Student: The target is a bacterial HMA domain-containing protein: MPRPPAFGGMRLQPGSRSKRPSPRSATRLRNRYMEKKIVKIPAIGGHYSLIEMRDELSLLEGVKDVKVDITTKQARFIWETPATWEKIKERISAIGYPPQE
The starting minibinder is: NLLKKLLRYLEELRRAKKQIKAYQEVFKKTDNGPDFIAEMISEMAALIKRSKLSGKEKAELEKLIEEAKKEKDPNKIFEIIEKIRIPIRLA

Predicted starting complex, target first:
């Protein structure tokens, strides 16, 4: 269990830092394998853009997160092997969201 | 080839139910449903314009945009959005 019941996912608890072995060791290892890229995608228009990219990338193993900023037209992708940036870029470009690099 | 196109089409039909559910979930969480709907319709209109479809095919999908603008039931609007999305994805 990654979170004790008294703490849950509660970073709002002062002093939740304990001296016991941290369940975060597994999370750190996972984060070491994850890659991140932030790119501008001018075709982003709103919530539909995010839903569509998430749906397309759900078919690609290893993609962990997609976020967009509608105002800046920036998208953040987080992934791990076997996904690669090249595969992500190919997929979102094919559905009409080519990134500006 | 035709077999690949048929398989892609069947997959897009299967995904349409998932997509409508995703639209519904965002719609339930938004504070301004009419703005969310107008945003989606505007995004679909832009997607049609930049698609690889022929001018005749684009004109047919643009009629569906006008139908969506007149529709009052959000769930029927989401169905229209999927009718637009699928041909674009298969192009």
């Amino acid at each position: 269990m990654p979170r004790p019941p008294a703490f849950g996912g509660m970073r709002l608890q002062p002093g939740s830092r304990s001296k016991r072995p941290s369940p975060r060791s597994a999370t750190r290892l996972r984060n070491r394998y994850m890659e991140k890229k932030i790119v501008k995608i001018p075709a982003i228009g709103g919530h539909y853009s995010l839903i569509e990219m998430r749906d397309e990338l759900s078919l690609l193993e290893g993609v962990k997160d997609v976020k967009v900023d509608i105002t800046t037209k920036q998208a953040r992708f987080i992934w791990e092997t076997p996904a690669t940036w090249e595969k992500i870029k190919e997929r979102i470009s094919a559905i009409g969201y080519p990134p500006q690099e | 080839n035709l077999l690949k196109k048929l398989l892609r089409y069947l997959e897009e039909l299967r995904r349409a139910k998932k997509q409508i559910k995703a639209y519904q979930e965002v719609f339930k969480k938004t504070d301004n449903g009419p703005d969310f709907i107008a945003e989606m319709i505007s995004e679909m209109a832009a997607l049609i314009k930049r698609s690889k479809l022929s001018g005749k095919e684009k004109a047919e999908l643009e009629k569906l945009i006008e139908e969506a603008k007149k529709e009052k039931d959000p769930n029927k609007i989401f169905e229209i959005i999927e009718k637009i999305r699928i041909p674009i994805r298969l192009a």
What is the site like?

Tutor: On the target, a loop containing Gly45 and Gly46 leads into a helix bearing His47, Tyr48, Leu50 and Ile51, then the acidic Glu52, Asp55 and Glu56. Ile95, Gly96 and Tyr97 lie nearby. All structures and binding effects here are computed, not measured. Each design is compared with its parent, the best one so far.

Student: The binder's Glu43, in helix 2, hydrogen-bonds to the target's backbone from Gly46 to Ser49 and to the Ser49 side chain. Is E43D predicted to bind more strongly than the parent?

Tutor: No, far more weakly, and it cannot be placed reliably on the target. Aspartate keeps the charge but is a carbon shorter, so it probably cannot reach the backbone amides at the start of the target's helix.

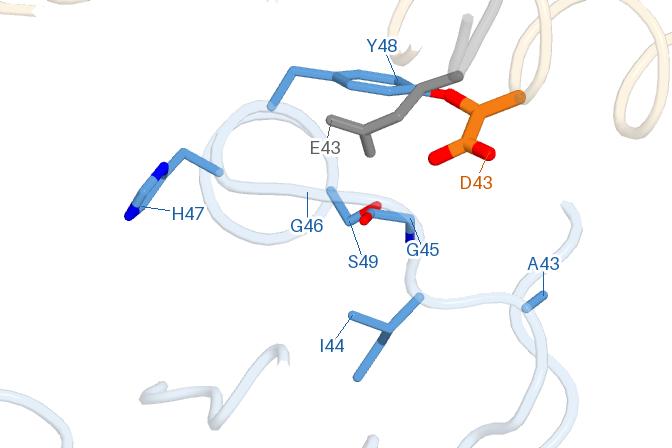
E43D beside target residues Ala43 to Ser49, with the old side chain gray, the new one orange and the target's residues blue. Only one of the repeated predictions is pictured each time, with dashes for its possible hydrogen bonds; a bond that most other predictions lack is treated as absent in the text.

Student: How would you rate E43L, which puts leucine against that same backbone?

Tutor: Most likely very harmful to binding. Leu43 rests against the target's Tyr48 and Tyr97 without the hydrogen bonds, and other contacts rearrange. Together, the two edits suggest that this spot needs both glutamate's carboxylate and its reach.

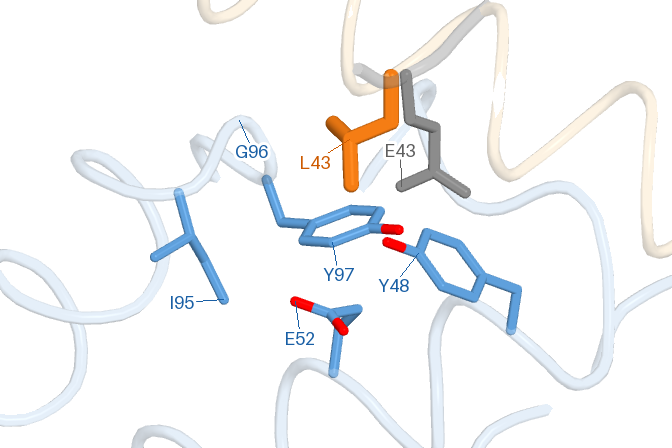
E43L near the target's Tyr48 and Tyr97, with the old binder laid onto the new pose.

Student: The binder's Arg85, in helix 4, lies against the target's Glu52. What is the expected outcome of R85Y?

Tutor: Probably much diminished binding, with no dependable binding geometry. A flexible, positive side chain may suit this acidic neighborhood better than a rigid ring.

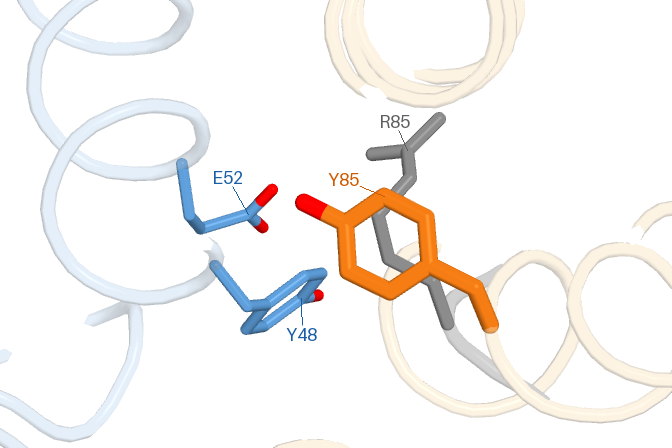
R85Y near the target's Tyr48 and Glu52, with the variant laid onto the earlier design's pose.

Student: In the same binder helix, Arg89 forms salt bridges with the target's Glu52 and Glu56 and touches its Ile95. Does R89M improve predicted affinity?

Tutor: No, it holds about steady, and the parent stays. Met89 only grazes Glu52 and Ile95, so those salt bridges seem dispensable, perhaps because water satisfies the charges nearly as well.

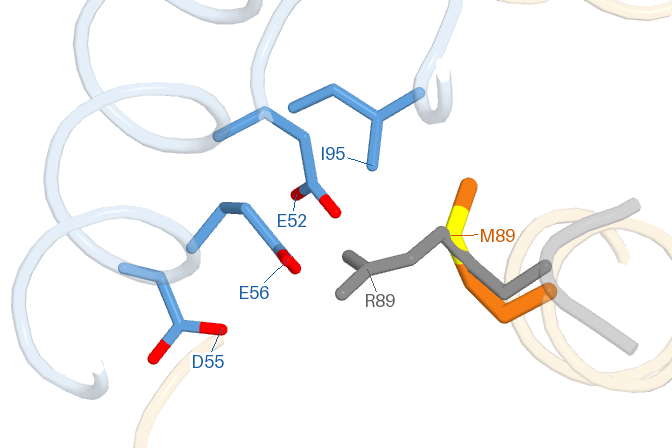
R89M with the target's Glu52, Glu56 and Ile95.

Student: Glu39, in binder helix 2, touches the target's Gly46 and hydrogen-bonds to the backbone and side chain of its His47. Is E39L a stronger binder in the predictions?

Tutor: No, about equivalent, so it is not kept. Leu39 lies against the target's Gly45 and Gly46, and the binder's Ile81 meets the target's Tyr48. The new packing may offset the lost hydrogen bonds.

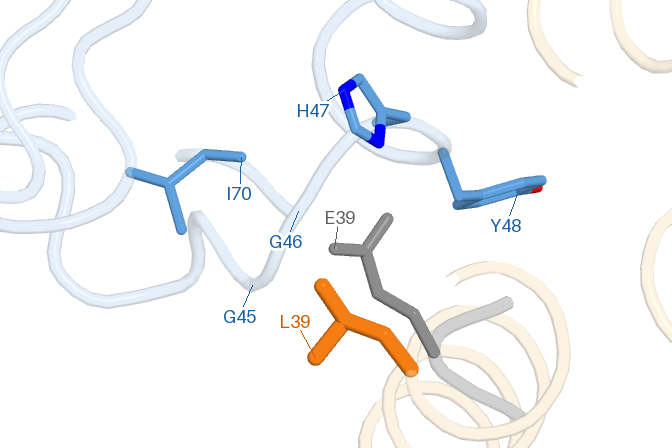
E39L with the target's Gly45, Gly46 and His47.

Student: Arg15, in binder helix 1, makes salt bridges to the target's Asp55 and Glu56 and leans on its Leu59. How does R15L rate?

Tutor: Very harmful, most likely. No trustworthy arrangement of the complex emerges. Leucine cannot pair with the acids, which may be what anchors this end of the binder.

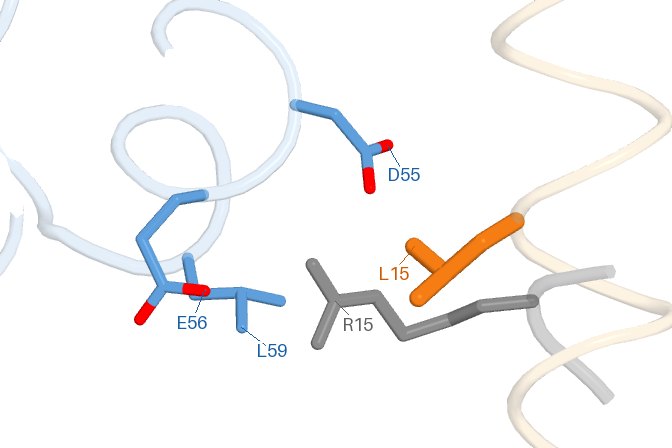
R15L with the target's Asp55, Glu56 and Leu59.

Student: What should we expect from R15Y, which offers those acids a hydroxyl group?

Tutor: Probably far weaker binding, again with the binder's placement uncertain. Neither neutral replacement serves, which points to a need for arginine's positive charge.

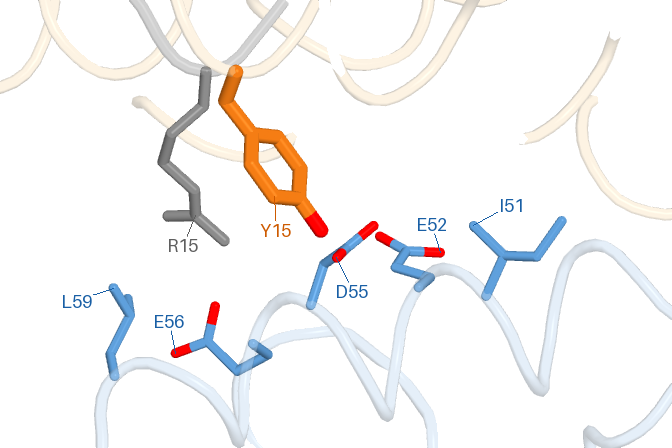
R15Y with the target's Glu52, Asp55, Glu56 and Leu59.

Student: E39D shortens the binder glutamate that bonds to the target's His47. Does predicted affinity improve?

Tutor: No, it drops sharply. Asp39 makes no lasting contact, and the binder's Gln19 loses its hydrogen bond to the target's Glu52. Since leucine is tolerated, losing the His47 bonds cannot be the whole explanation. Aspartate may carry a charge to the interface while supplying neither bonds nor packing.

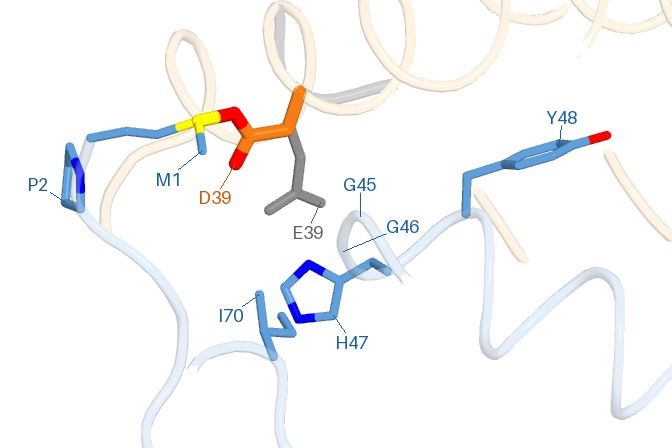
E39D with the target's Gly45, Gly46, His47 and Tyr48.

Student: Val26, in binder helix 1, touches the target's His47. Is V26F predicted to be stronger than the parent?

Tutor: Yes, stronger, and it becomes the parent. Phe26 keeps His47 and also reaches the target's Leu50 and Ile51, while the binder's Ile81 meets the target's Tyr48. The ring probably covers hydrophobic surface beyond valine's reach.

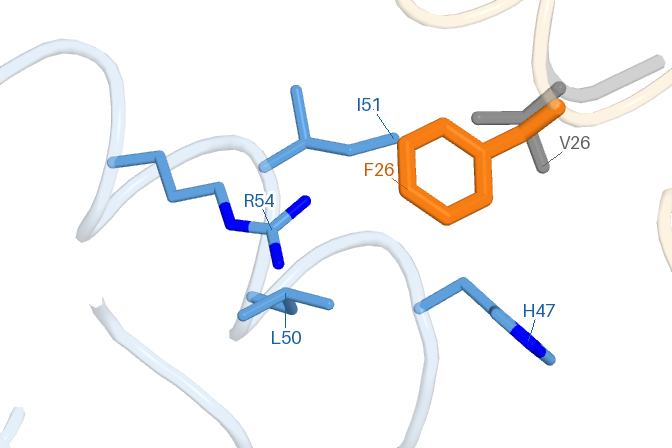
V26F with the target's His47, Leu50, Ile51 and Arg54.

Student: The binder's nearby Tyr23 sits against the target's Tyr48 and Ile51. How would you rate Y23F?

Tutor: Most likely very harmful. Phe23 keeps both partners, though the binder's Gln19 loses its hydrogen bond to the target's Glu52. The hydroxyl seems to matter, but the contacts do not explain so large a loss.

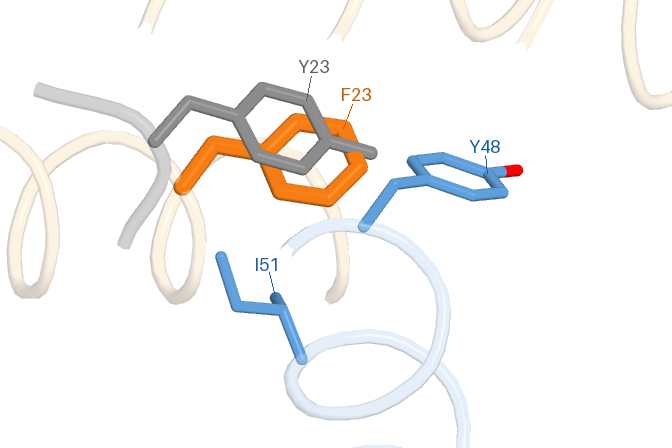
Y23F with the target's Tyr48 and Ile51.

Student: Gln19 itself, in binder helix 1, touches the target's Asp55 besides bonding to Glu52. What is the expected outcome of Q19M?

Tutor: Probably improved binding, and the edit joins V26F in the parent. Met19 lies along the target's Ile51, Glu52 and Asp55, although the binder's Ile81 contact disappears. Burying a flexible, nonpolar chain seems to be worth more here than the hydrogen bond.

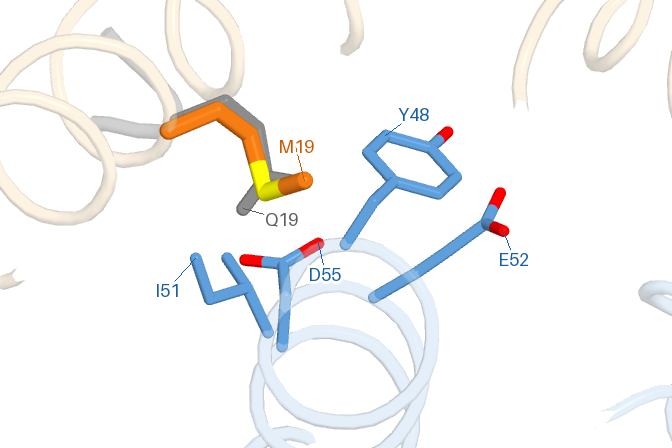
Q19M with the target's Ile51, Glu52 and Asp55.

Student: Next door, the binder's Lys18 has a salt bridge to the target's Asp55 and a hydrogen bond to its Ser58. Does K18R improve predicted affinity?

Tutor: Yes, it improves, so this edit is carried forward too. Arg18 keeps the salt bridge but not the Ser58 bond, and the binder's Arg89 gains a hydrogen bond to the backbone of the target's Ile95. Arginine's broad, flat charged group may pair better with aspartate, though the contacts leave the cause open.

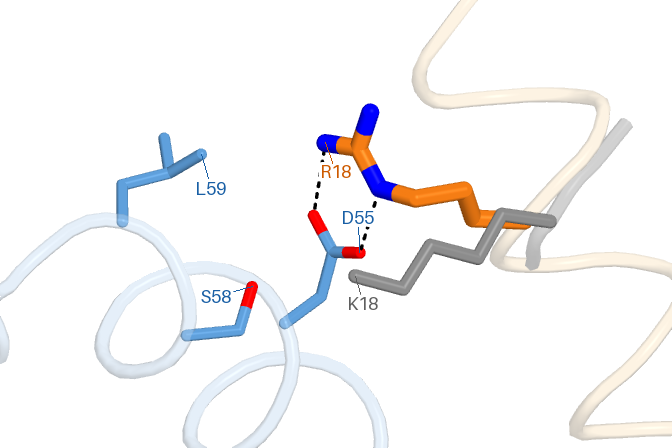
K18R with the target's Asp55, Ser58 and Leu59.

Student: In this parent, Glu39 touches the target's Gly46 and His47 and still hydrogen-bonds to the latter. Is E39D predicted to be stronger in this setting?

Tutor: No, weaker. Asp39 again finds no stable partner, and the binder's Ala22 parts from the target's Ile51. The penalty is milder than before, but the side chain still appears too short.

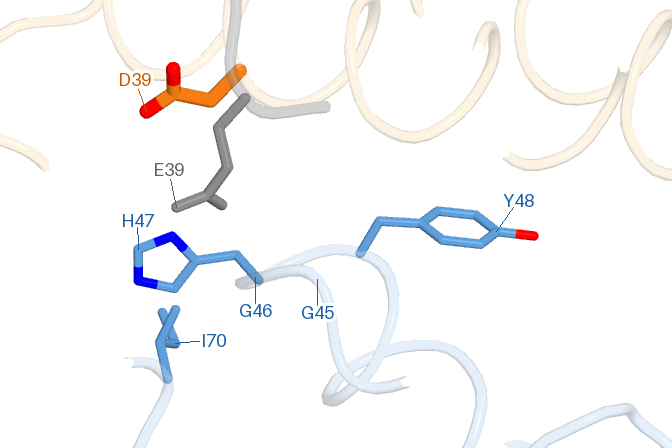
E39D with the target's Gly46, His47, Tyr48 and Ile70.

Student: Arg50, in binder helix 2, now only brushes the target's Ala43, Gly96 and Tyr97. How does R50L rate?

Tutor: Very harmful, most likely. Leu50 has no persistent contact with the target, and the binder's Ala22 again loses the target's Ile51. Such light contacts do not account for the size of the effect. Arginine might help through longer-range charge effects or by steadying the binder itself.

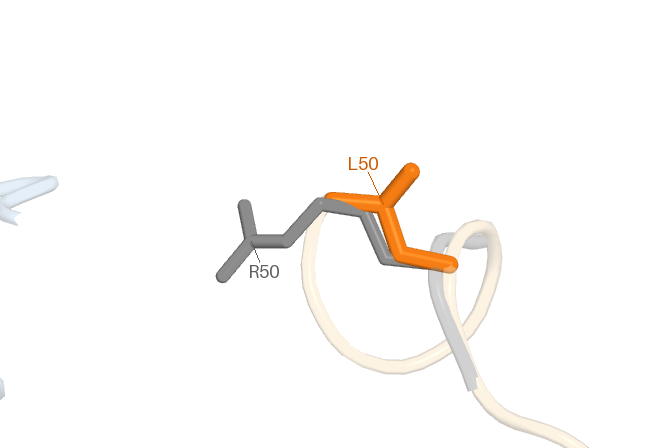
R50L with the old binder laid onto the new pose and no target residue close enough to draw.

Student: Met44, also in binder helix 2, presses against the target's Tyr48. What is expected of M44S?

Tutor: Probably greatly diminished binding. Ser44 does not hold on to the target, and the binder's Ala22, Phe26 and Glu43 each lose some packing, although its Phe36 gains the target's Ile51. Small, polar serine likely leaves a gap beside Tyr48 that unsettles the wider fit.

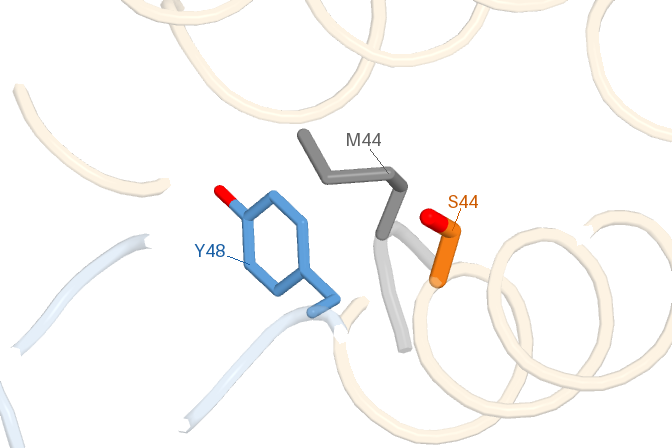
M44S with the target's Tyr48.

Student: The binder's Phe26 spans the target's His47, Leu50 and Ile51. Does F26L improve predicted affinity?

Tutor: No, it falls steeply. Leu26 retains only Ile51, and the binder's Glu39 and Met40 lose packing against the target's His47 and Tyr48, respectively. With valine and leucine both behind phenylalanine, the position seems to need a broad ring as well as hydrophobicity.

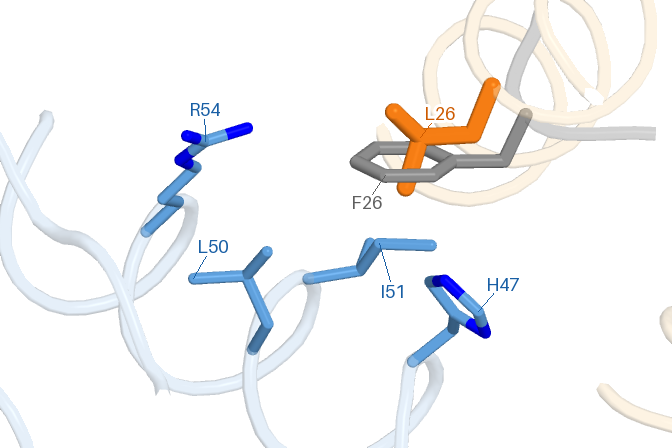
F26L with the target's His47, Leu50, Ile51 and Arg54.

Student: Which design comes out best overall?

Tutor: The one carrying V26F, Q19M and K18R, all in helix 1. It is predicted to bind far better than the start, and its interface is modelled with confidence. Its sequence is: NLLKKLLRYLEELRRAKRMIKAYQEFFKKTDNGPDFIAEMISEMAALIKRSKLSGKEKAELEKLIEEAKKEKDPNKIFEIIEKIRIPIRLA

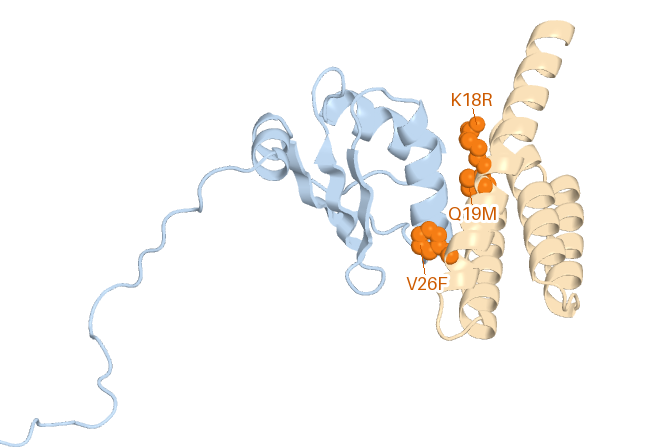
The whole final complex, with the target pale blue, the binder pale orange and the side chains that differ from the start as orange spheres.

Student: So what does this target want from a binder?

Tutor: At the start of the target's helix, the predictions favor a glutamate at binder position 43, long enough to reach the backbone. Over the target's His47, Tyr48, Leu50 and Ile51, they favor large packing side chains: the binder's Phe26, Met19, Met44 and Tyr23, hydroxyl included. Facing the target's Asp55 and Glu56, they favor positive charge, from arginines at binder positions 15 and 18. The binder's Arg50 and Arg85 are also worth keeping, for less clear reasons, whereas position 89 tolerates methionine and position 39 leucine.

They disfavor shortening Glu39 or Glu43 to aspartate, putting leucine at 43, removing the charge at 15, and shrinking the side chain at 26 or 44. Even a conservative edit can be costly when it gives up reach or a polar group.